The target is the Halobacterial output domain-containing protein from Halobacteria.

Target sequence: MTRTDLLTEVVKAVAAADGVEPSAVEPLHEYIDPEVLYRLDGVENDTEWRFTFRYGTHYVTISHDSRVVVDGDFHRSERSA

Starting antibody Fv (H: marks heavy-chain residues and L: light-chain residues, target residues have no prefix, and each chain is numbered sequentially): VH: EVQLVESGGGLVQPGGSLRLSCAASGLTISKSEMRWVRQAPGKGLEWVSLINSRGSTYYADSVKGRFIISRHNSKNILYLQMNSLRAEDTAVYFCARGPGTTIRAVWGQGTAVTVSA VL: DIQLTQSPSFLSASVGDRVTITCRASQGINKFLAWYQQKPGRAPKLLIYAAKNLQSGVPSRFSGSGSGTVFTLTISSLQPEDFATYYCQQDSSMPITFGQGTKLEIK

This is the structural model for those sequences.
Amino acid sequence: MTRTDLLTEVVKAVAAADGVEPSAVEPLHEYIDPEVLYRLDGVENDTEWRFTFRYGTHYVTISHDSRVVVDGDFHRSERSA
Amino acid sequence: EVQLVESGGGLVQPGGSLRLSCAASGLTISKSEMRWVRQAPGKGLEWVSLINSRGSTYYADSVKGRFIISRHNSKNILYLQMNSLRAEDTAVYFCARGPGTTIRAVWGQGTAVTVSA
Amino acid sequence: DIQLTQSPSFLSASVGDRVTITCRASQGINKFLAWYQQKPGRAPKLLIYAAKNLQSGVPSRFSGSGSGTVFTLTISSLQPEDFATYYCQQDSSMPITFGQGTKLEIK
């Protein structure tokens, strides 16, 4: 995953959780230095990791497999179609 | 007036269980980030668990798999179910509302838990 | 895990003194640093949230500053009721962590 992809996926996930457009989500840099996320994204693919951080009123978890979870919702119900 | 009152502490043997309760008045638990924080005798503060306004739960590694935070929204009560208790869990346990972006933090007076053979 | 290291751990001061307590984070925590005051046998009381914002009802002699990794709590003119233990806390990322505390005593 590239830098742009990770940040974009985080913002999209928070926007979906709030039911708003991504442009309405508070800037990520107000909550976490994007460089912290970039360092995690640069870790080798076979290294397991998880990182949970505050974004607005949410807690966002990102992991080595590029999964983004907002507020720990593991219900993978279909949100499309 | 905003108030949090903890109860349910006591003396328990290692391996035992206790359930702590935190009754809230003047604030709505389901709209708040609620935390449990503990303090061992003569020691500093240690975060234990939180539940956010959306119902998501998080735990310190030292208690993960043994403690369960939950709430009863209509009764406005926060719970901490403590299982497989160990001597190192001995502490005063505080219920607290976390400092949101605009919401005043509130702490209860604590309830003491002693784990001893 | 983010370690918070307070300095000093112990401070002796007189009424009227200006007191500064430092909290250093092991990695960047943006502005998500809070300061608490705790008196013996009592619950902690929030003084400062988001590094610099004074909690409602806290005297204006308390102030906070800093961002990133280094933060300070300042008491501009120490009062008798300010003798307590002070803790910093971060909630930028999990797990939430506290500093080891700074005990402030009367000289």

Every structure and outcome here is a computational prediction, and none was measured in a lab.

The first trial was L:S93N in CDR-L3, where the serine lay against the target's strand residues F51 and F53. The substitution was predicted to impair binding, and the starting Fv remained the working design. No reliable pose emerged for the variant, but a plausible explanation is that the larger polar amide had few hydrogen-bonding partners among those aromatic rings.

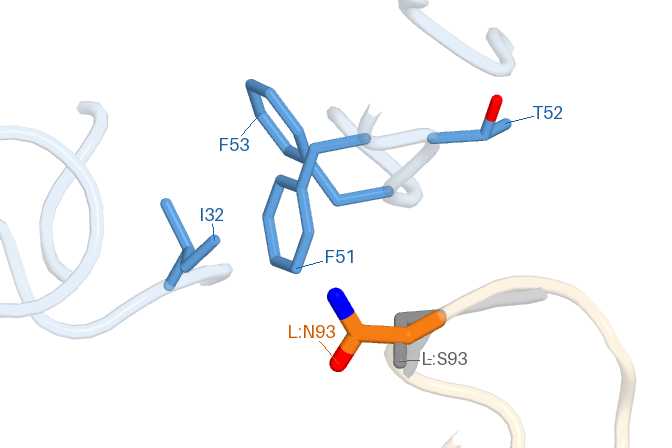
L:S93N near I32, F51, T52 and F53, with the old side chain in gray, the new one in orange and target residues in blue. These views use one predicted model apiece and draw its polar contacts as dashes; the text goes by what most predictions agree on, which may be fewer bonds.

Trial 2 combined H:E33K/H:Y58R. In CDR-H1, H:E33 formed a salt bridge with R54 and both hydrogen bonded to and rested against Y59, while H:Y58 in CDR-H2 touched T52 and Y59. This variant was expected to be a much weaker binder and was dropped. Its placement was uncertain. Turning a salt-bridge partner of R54 into a like charge is an obvious suspect, although the lost aromatic ring could also have mattered.

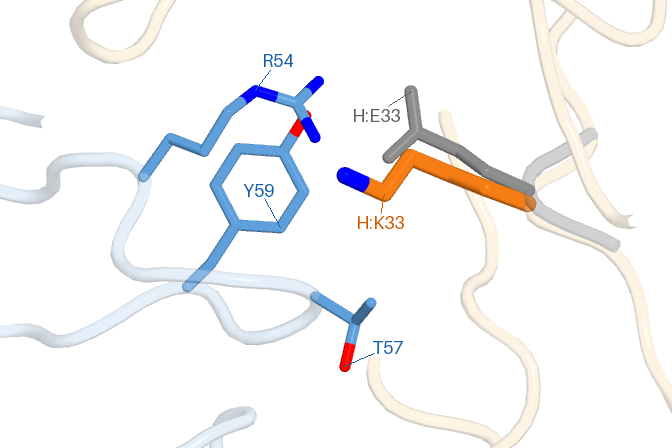
H:E33K with R54, T57 and Y59, overlaid on the earlier pose.

Trial 3, L:F32D, replaced a CDR-L1 phenylalanine that contacted Y31 and R54. It was predicted to destabilize the complex severely, so the phenylalanine stayed. The model could not settle on a binding mode. Aspartate can pair with arginine, but it probably could not replace the broad ring surface against Y31, and the neighboring E30 may have repelled it.

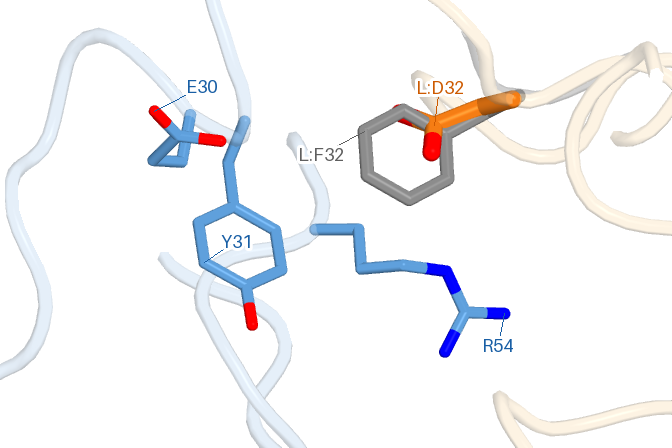
L:F32D with E30, Y31 and R54, overlaid on the earlier pose.

In trial 4 the substitutions were H:S56Q/L:N30S. H:S56 in CDR-H2 sat against D71 and hydrogen bonded to its backbone. L:N30 in CDR-L1 bonded to the backbone of H29 and touched Y31. Together the changes were predicted to be very damaging, and neither was kept. There was no trustworthy pose to inspect. Lengthening one side chain and shortening the other could have spoiled either hydrogen bond, since a backbone partner has little freedom to adjust.

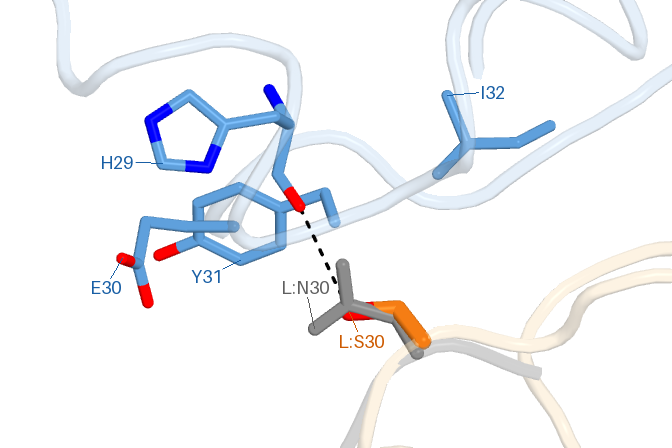
L:N30S alongside H29, E30, Y31 and I32.

Trial 5 was H:L50A/H:S56N, both in CDR-H2. The leucine leaned on Y59, and the serine made the D71 contacts just described. The prediction was for greatly impaired binding, leaving the working design unchanged. The variant could not be docked with confidence. Alanine may have left a gap beside Y59, but its effect could not be separated from that of the asparagine.

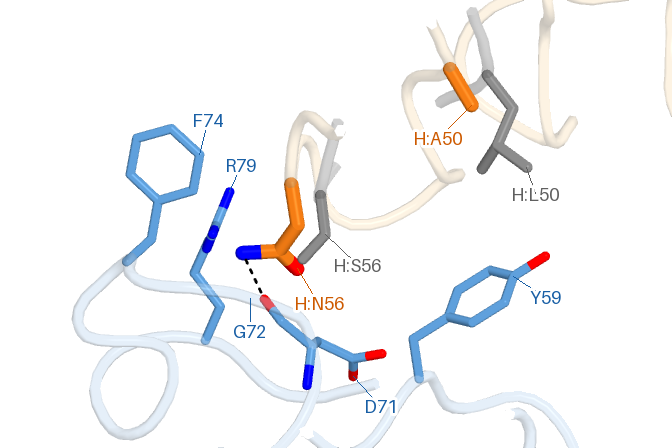
H:L50A/H:S56N with Y59, D71, G72, F74 and R79.

Trial 6 made L:M94L in CDR-L3. The methionine contacted T52 and Y59, and its main chain hydrogen bonded to that of T52. Leucine was predicted to stabilize the complex, and this variant became the working design. All of those interactions persisted, so the contacts alone did not explain the gain. Leucine is similarly hydrophobic but less flexible, and it may have fitted the same space more snugly.

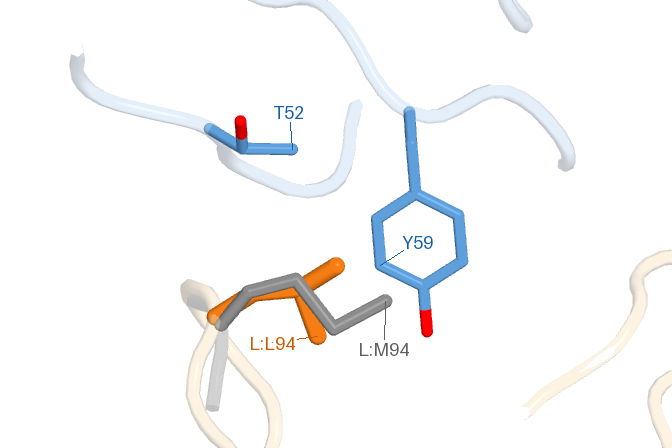
L:M94L beside T52 and Y59.

Trial 7 paired H:S56N/L:K31R. H:S56 still engaged D71, while L:K31 in CDR-L1 only grazed E30. The result was expected to be a weaker binder and was set aside. H:N56 preserved the serine's contacts and L:R31 gained a hydrogen bond to the E30 backbone, but nearby H:N52 lost its bond to D71. The bulkier asparagine may have disturbed its neighbor, though either substitution could have been responsible. Because H:N56 was compatible with a defined pose here, H:L50A became the likelier cause of the larger predicted loss in trial 5.

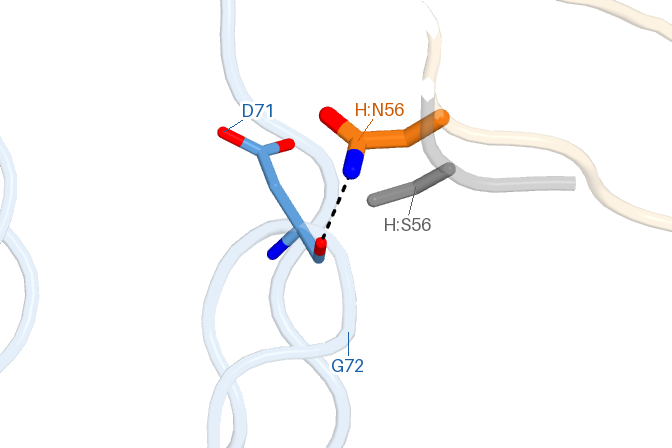
H:S56N next to D71 and G72.

Trial 8 changed the same D71-contacting serine on its own, with H:S56K. This was predicted to impair binding, and serine was retained. The lysine still touched D71 and reached D73 to form a salt bridge, but the hydrogen bond to the D71 backbone was gone. A flexible, probably exposed ion pair seems to have been a poor trade for a small residue fitting closely against the loop.

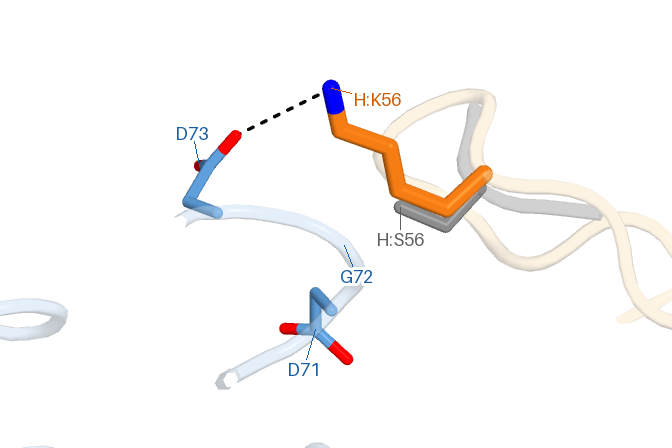
H:S56K with D71, G72 and D73.

Trial 9 was L:F32E, at the ring that met Y31 and R54. A far weaker binder was predicted, and the substitution was discarded. No dependable pose was obtained. Glutamate's extra reach did not rescue what aspartate had lost, which again suggested that an acid could not stand in for the ring.

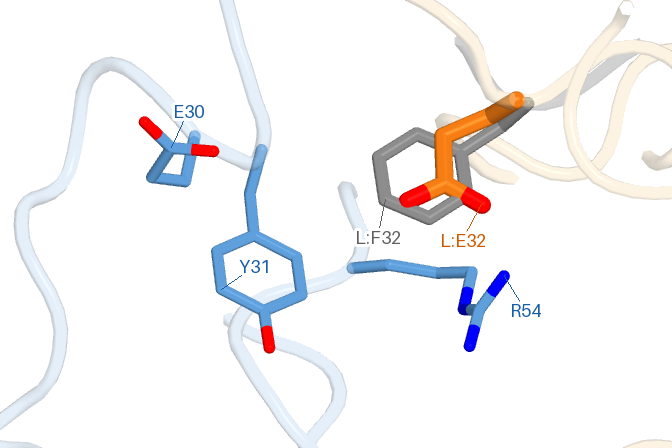
L:F32E with E30, Y31 and R54, overlaid on the earlier pose.

In trial 10, L:L94T replaced the leucine that lay against T52 and Y59 and shared a main-chain hydrogen bond with T52. Threonine was predicted to be highly damaging, so leucine stayed. The binding mode became uncertain. Threonine is shorter and more polar than either methionine or leucine, and it likely could not cover the same surface on Y59.

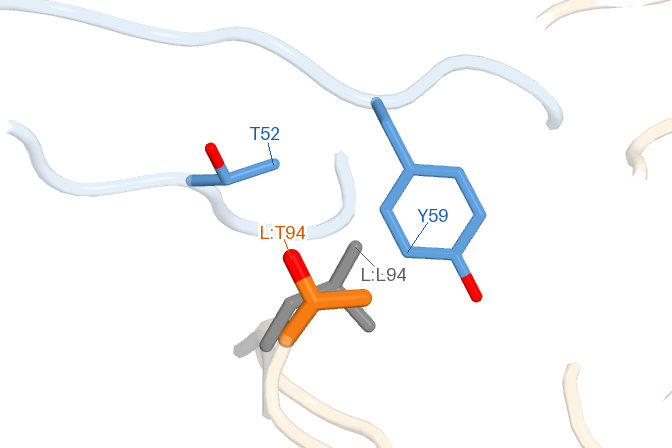
L:L94T with T52 and Y59, overlaid on the earlier pose.

Trial 11 introduced L:S93I, at the serine facing F51 and F53. It was predicted to improve binding and joined the working design. The isoleucine touched F51 and I32, although it no longer contacted F53. Taken with the asparagine result, this suggested that the patch rewarded nonpolar surface and that added size alone was not enough.

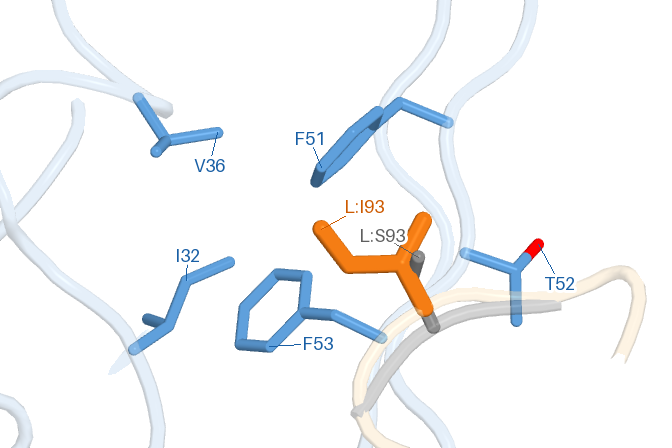
L:S93I among I32, V36, F51, T52 and F53.

Trial 12 combined H:E33N/L:D91T. Both acids formed salt bridges with R54. H:E33 also engaged Y59, and L:D91 in CDR-L3 hydrogen bonded to R54 through its backbone. The pair was predicted to destabilize the complex greatly and was not carried forward. The model gave no convincing pose. Stripping R54 of its acidic partners was the likely cause, though the trial could not show which mattered more.

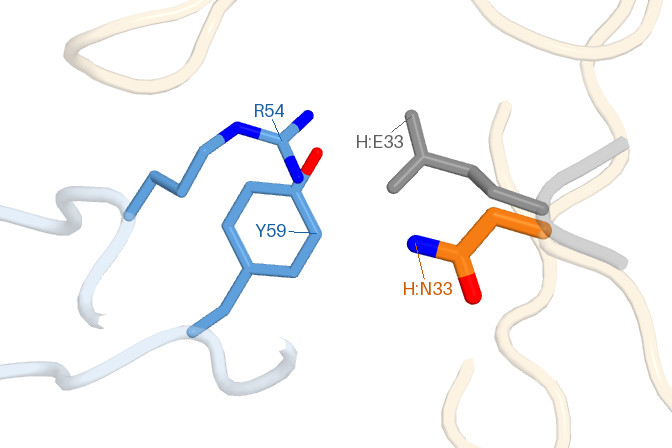
H:E33N with R54 and Y59, overlaid on the earlier pose.

Trial 13 made H:I29V/H:Y58F. H:I29 in CDR-H1 had no consistent contact with the target, and H:Y58 now rested only on Y59. This combination was expected to be a stronger binder, and both substitutions entered the working design. H:V29 also made no lasting contact. H:F58 kept Y59 and additionally touched D71, while H:R54 stopped packing against D71. Removing the hydroxyl may have let the ring settle better, but an indirect effect of the valine on loop shape could not be excluded.

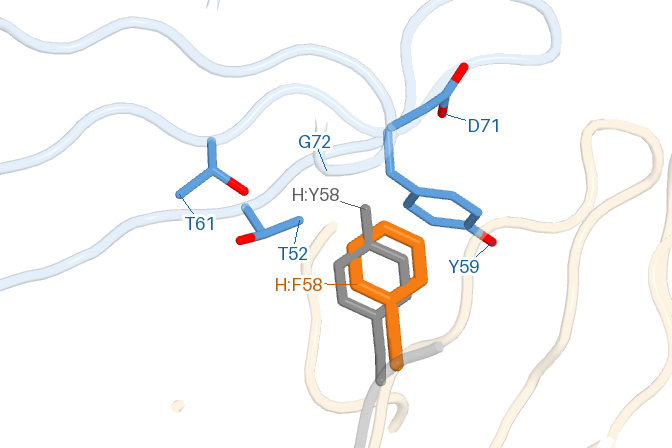
H:Y58F with T52, Y59, T61, D71 and G72.

Trial 14 was L:F32I, with the phenylalanine at this stage contacting Y31. Binding was predicted to be badly impaired, and the working design stood. The variant's pose was unresolved. Since a hydrophobic replacement fared poorly just as the acids had, charge could not be the whole explanation. The site probably needed a flat aromatic face against Y31.

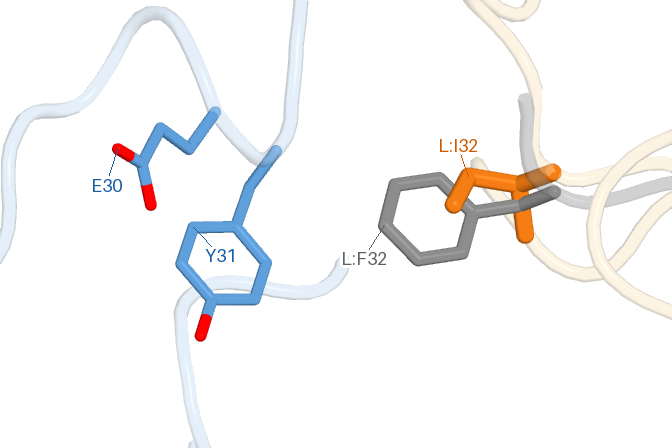
L:F32I with E30 and Y31, overlaid on the earlier pose.

Trial 15 brought H:R35K/H:N52T. H:R35 in CDR-H1 held a positive charge close to the target's R54, and H:N52 in CDR-H2 hydrogen bonded to D71. The pair was predicted to be advantageous and was adopted into the working design. H:K35 made no persistent target contact, and H:T52 lay against Y59. Elsewhere, H:F58 gained contact with the target's T52, and the framework residue H:H72 reached R79. D71 lost its salt bridge with H:R54 and its backbone hydrogen bond with H:S56. Less repulsion at R54 and fuller packing around Y59 may have outweighed those losses, but neither substitution was tested alone.

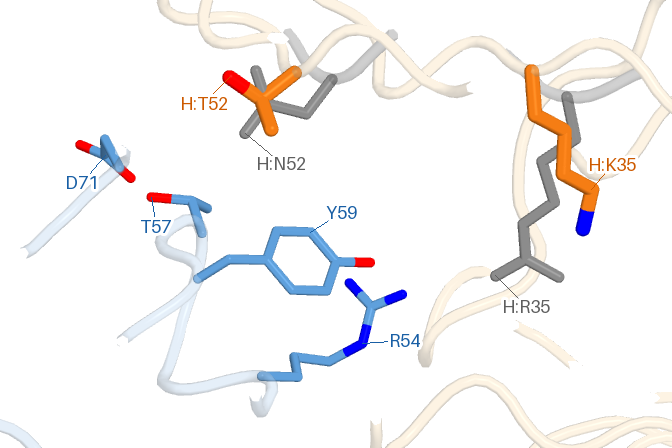
H:R35K/H:N52T with R54, T57, Y59 and D71.

Trial 16 was L:D91G, removing the aspartate that held R54 through a salt bridge and a backbone hydrogen bond. It was predicted to destabilize the complex sharply and was rejected. The pose shifted, and the glycine only brushed R54 and Y59. H:R54 and H:S56 gained hydrogen bonds to the backbones of T57 and D71, respectively. However, H:S56 left F74, and the main-chain bonds from H:G55 to H75 and from H:T57 to D73 disappeared. Such distant effects from a single substitution suggested that L:D91 helped orient the whole Fv.

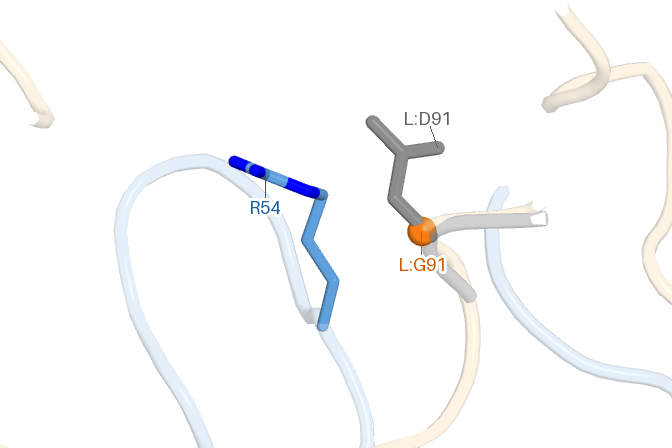
L:D91G beside R54.

The best design overall came from trial 15 and carried H:I29V/H:R35K/H:N52T/H:Y58F/L:S93I/L:M94L. It was expected to be a much stronger binder than the starting Fv, and its interface was modelled with confidence.

Final design: VH: EVQLVESGGGLVQPGGSLRLSCAASGLTVSKSEMKWVRQAPGKGLEWVSLITSRGSTFYADSVKGRFIISRHNSKNILYLQMNSLRAEDTAVYFCARGPGTTIRAVWGQGTAVTVSA VL: DIQLTQSPSFLSASVGDRVTITCRASQGINKFLAWYQQKPGRAPKLLIYAAKNLQSGVPSRFSGSGSGTVFTLTISSLQPEDFATYYCQQDSILPITFGQGTKLEIK

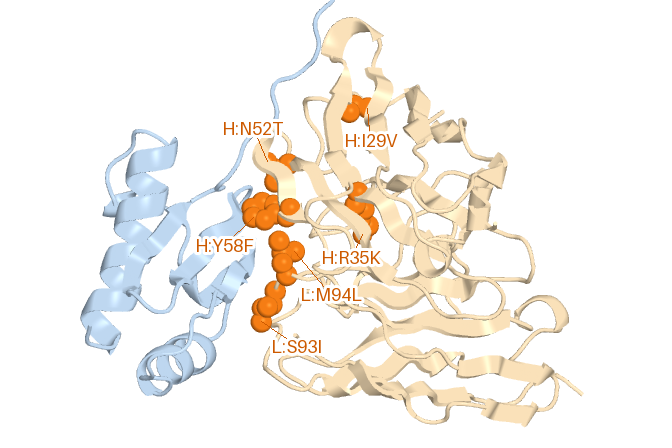
The whole final complex, with the target in pale blue, the binder in pale orange and side chains that differ from the start as orange spheres.

The predictions favored a binder built around the target's R54 and Y59. R54 was best served by acids at L:91 and H:33, with the evidence clearest for L:D91, and possibly by lysine in place of arginine at H:35. Y59 was surrounded by H:L50, H:T52, H:F58 and L:L94, pointing to a preference for close, largely nonpolar packing. Isoleucine at L:93 suited the hydrophobic patch at F51, and phenylalanine at L:32 was preferred against Y31 over every replacement tried.

The final model also relied on main-chain hydrogen bonds, from L:S92 and L:L94 to R54 and T52, and from H:G55, H:T57 and H:R71 to H75, D73 and E78. Toward the edges, L:N30 bonded to the H29 backbone, H:R54 paired with D18, and a small serine was favored at H:56. The predictions argued against removing the acids around R54, giving up the ring at L:32, putting asparagine at L:93 or threonine at L:94, and enlarging H:56, even when that offered a new salt bridge.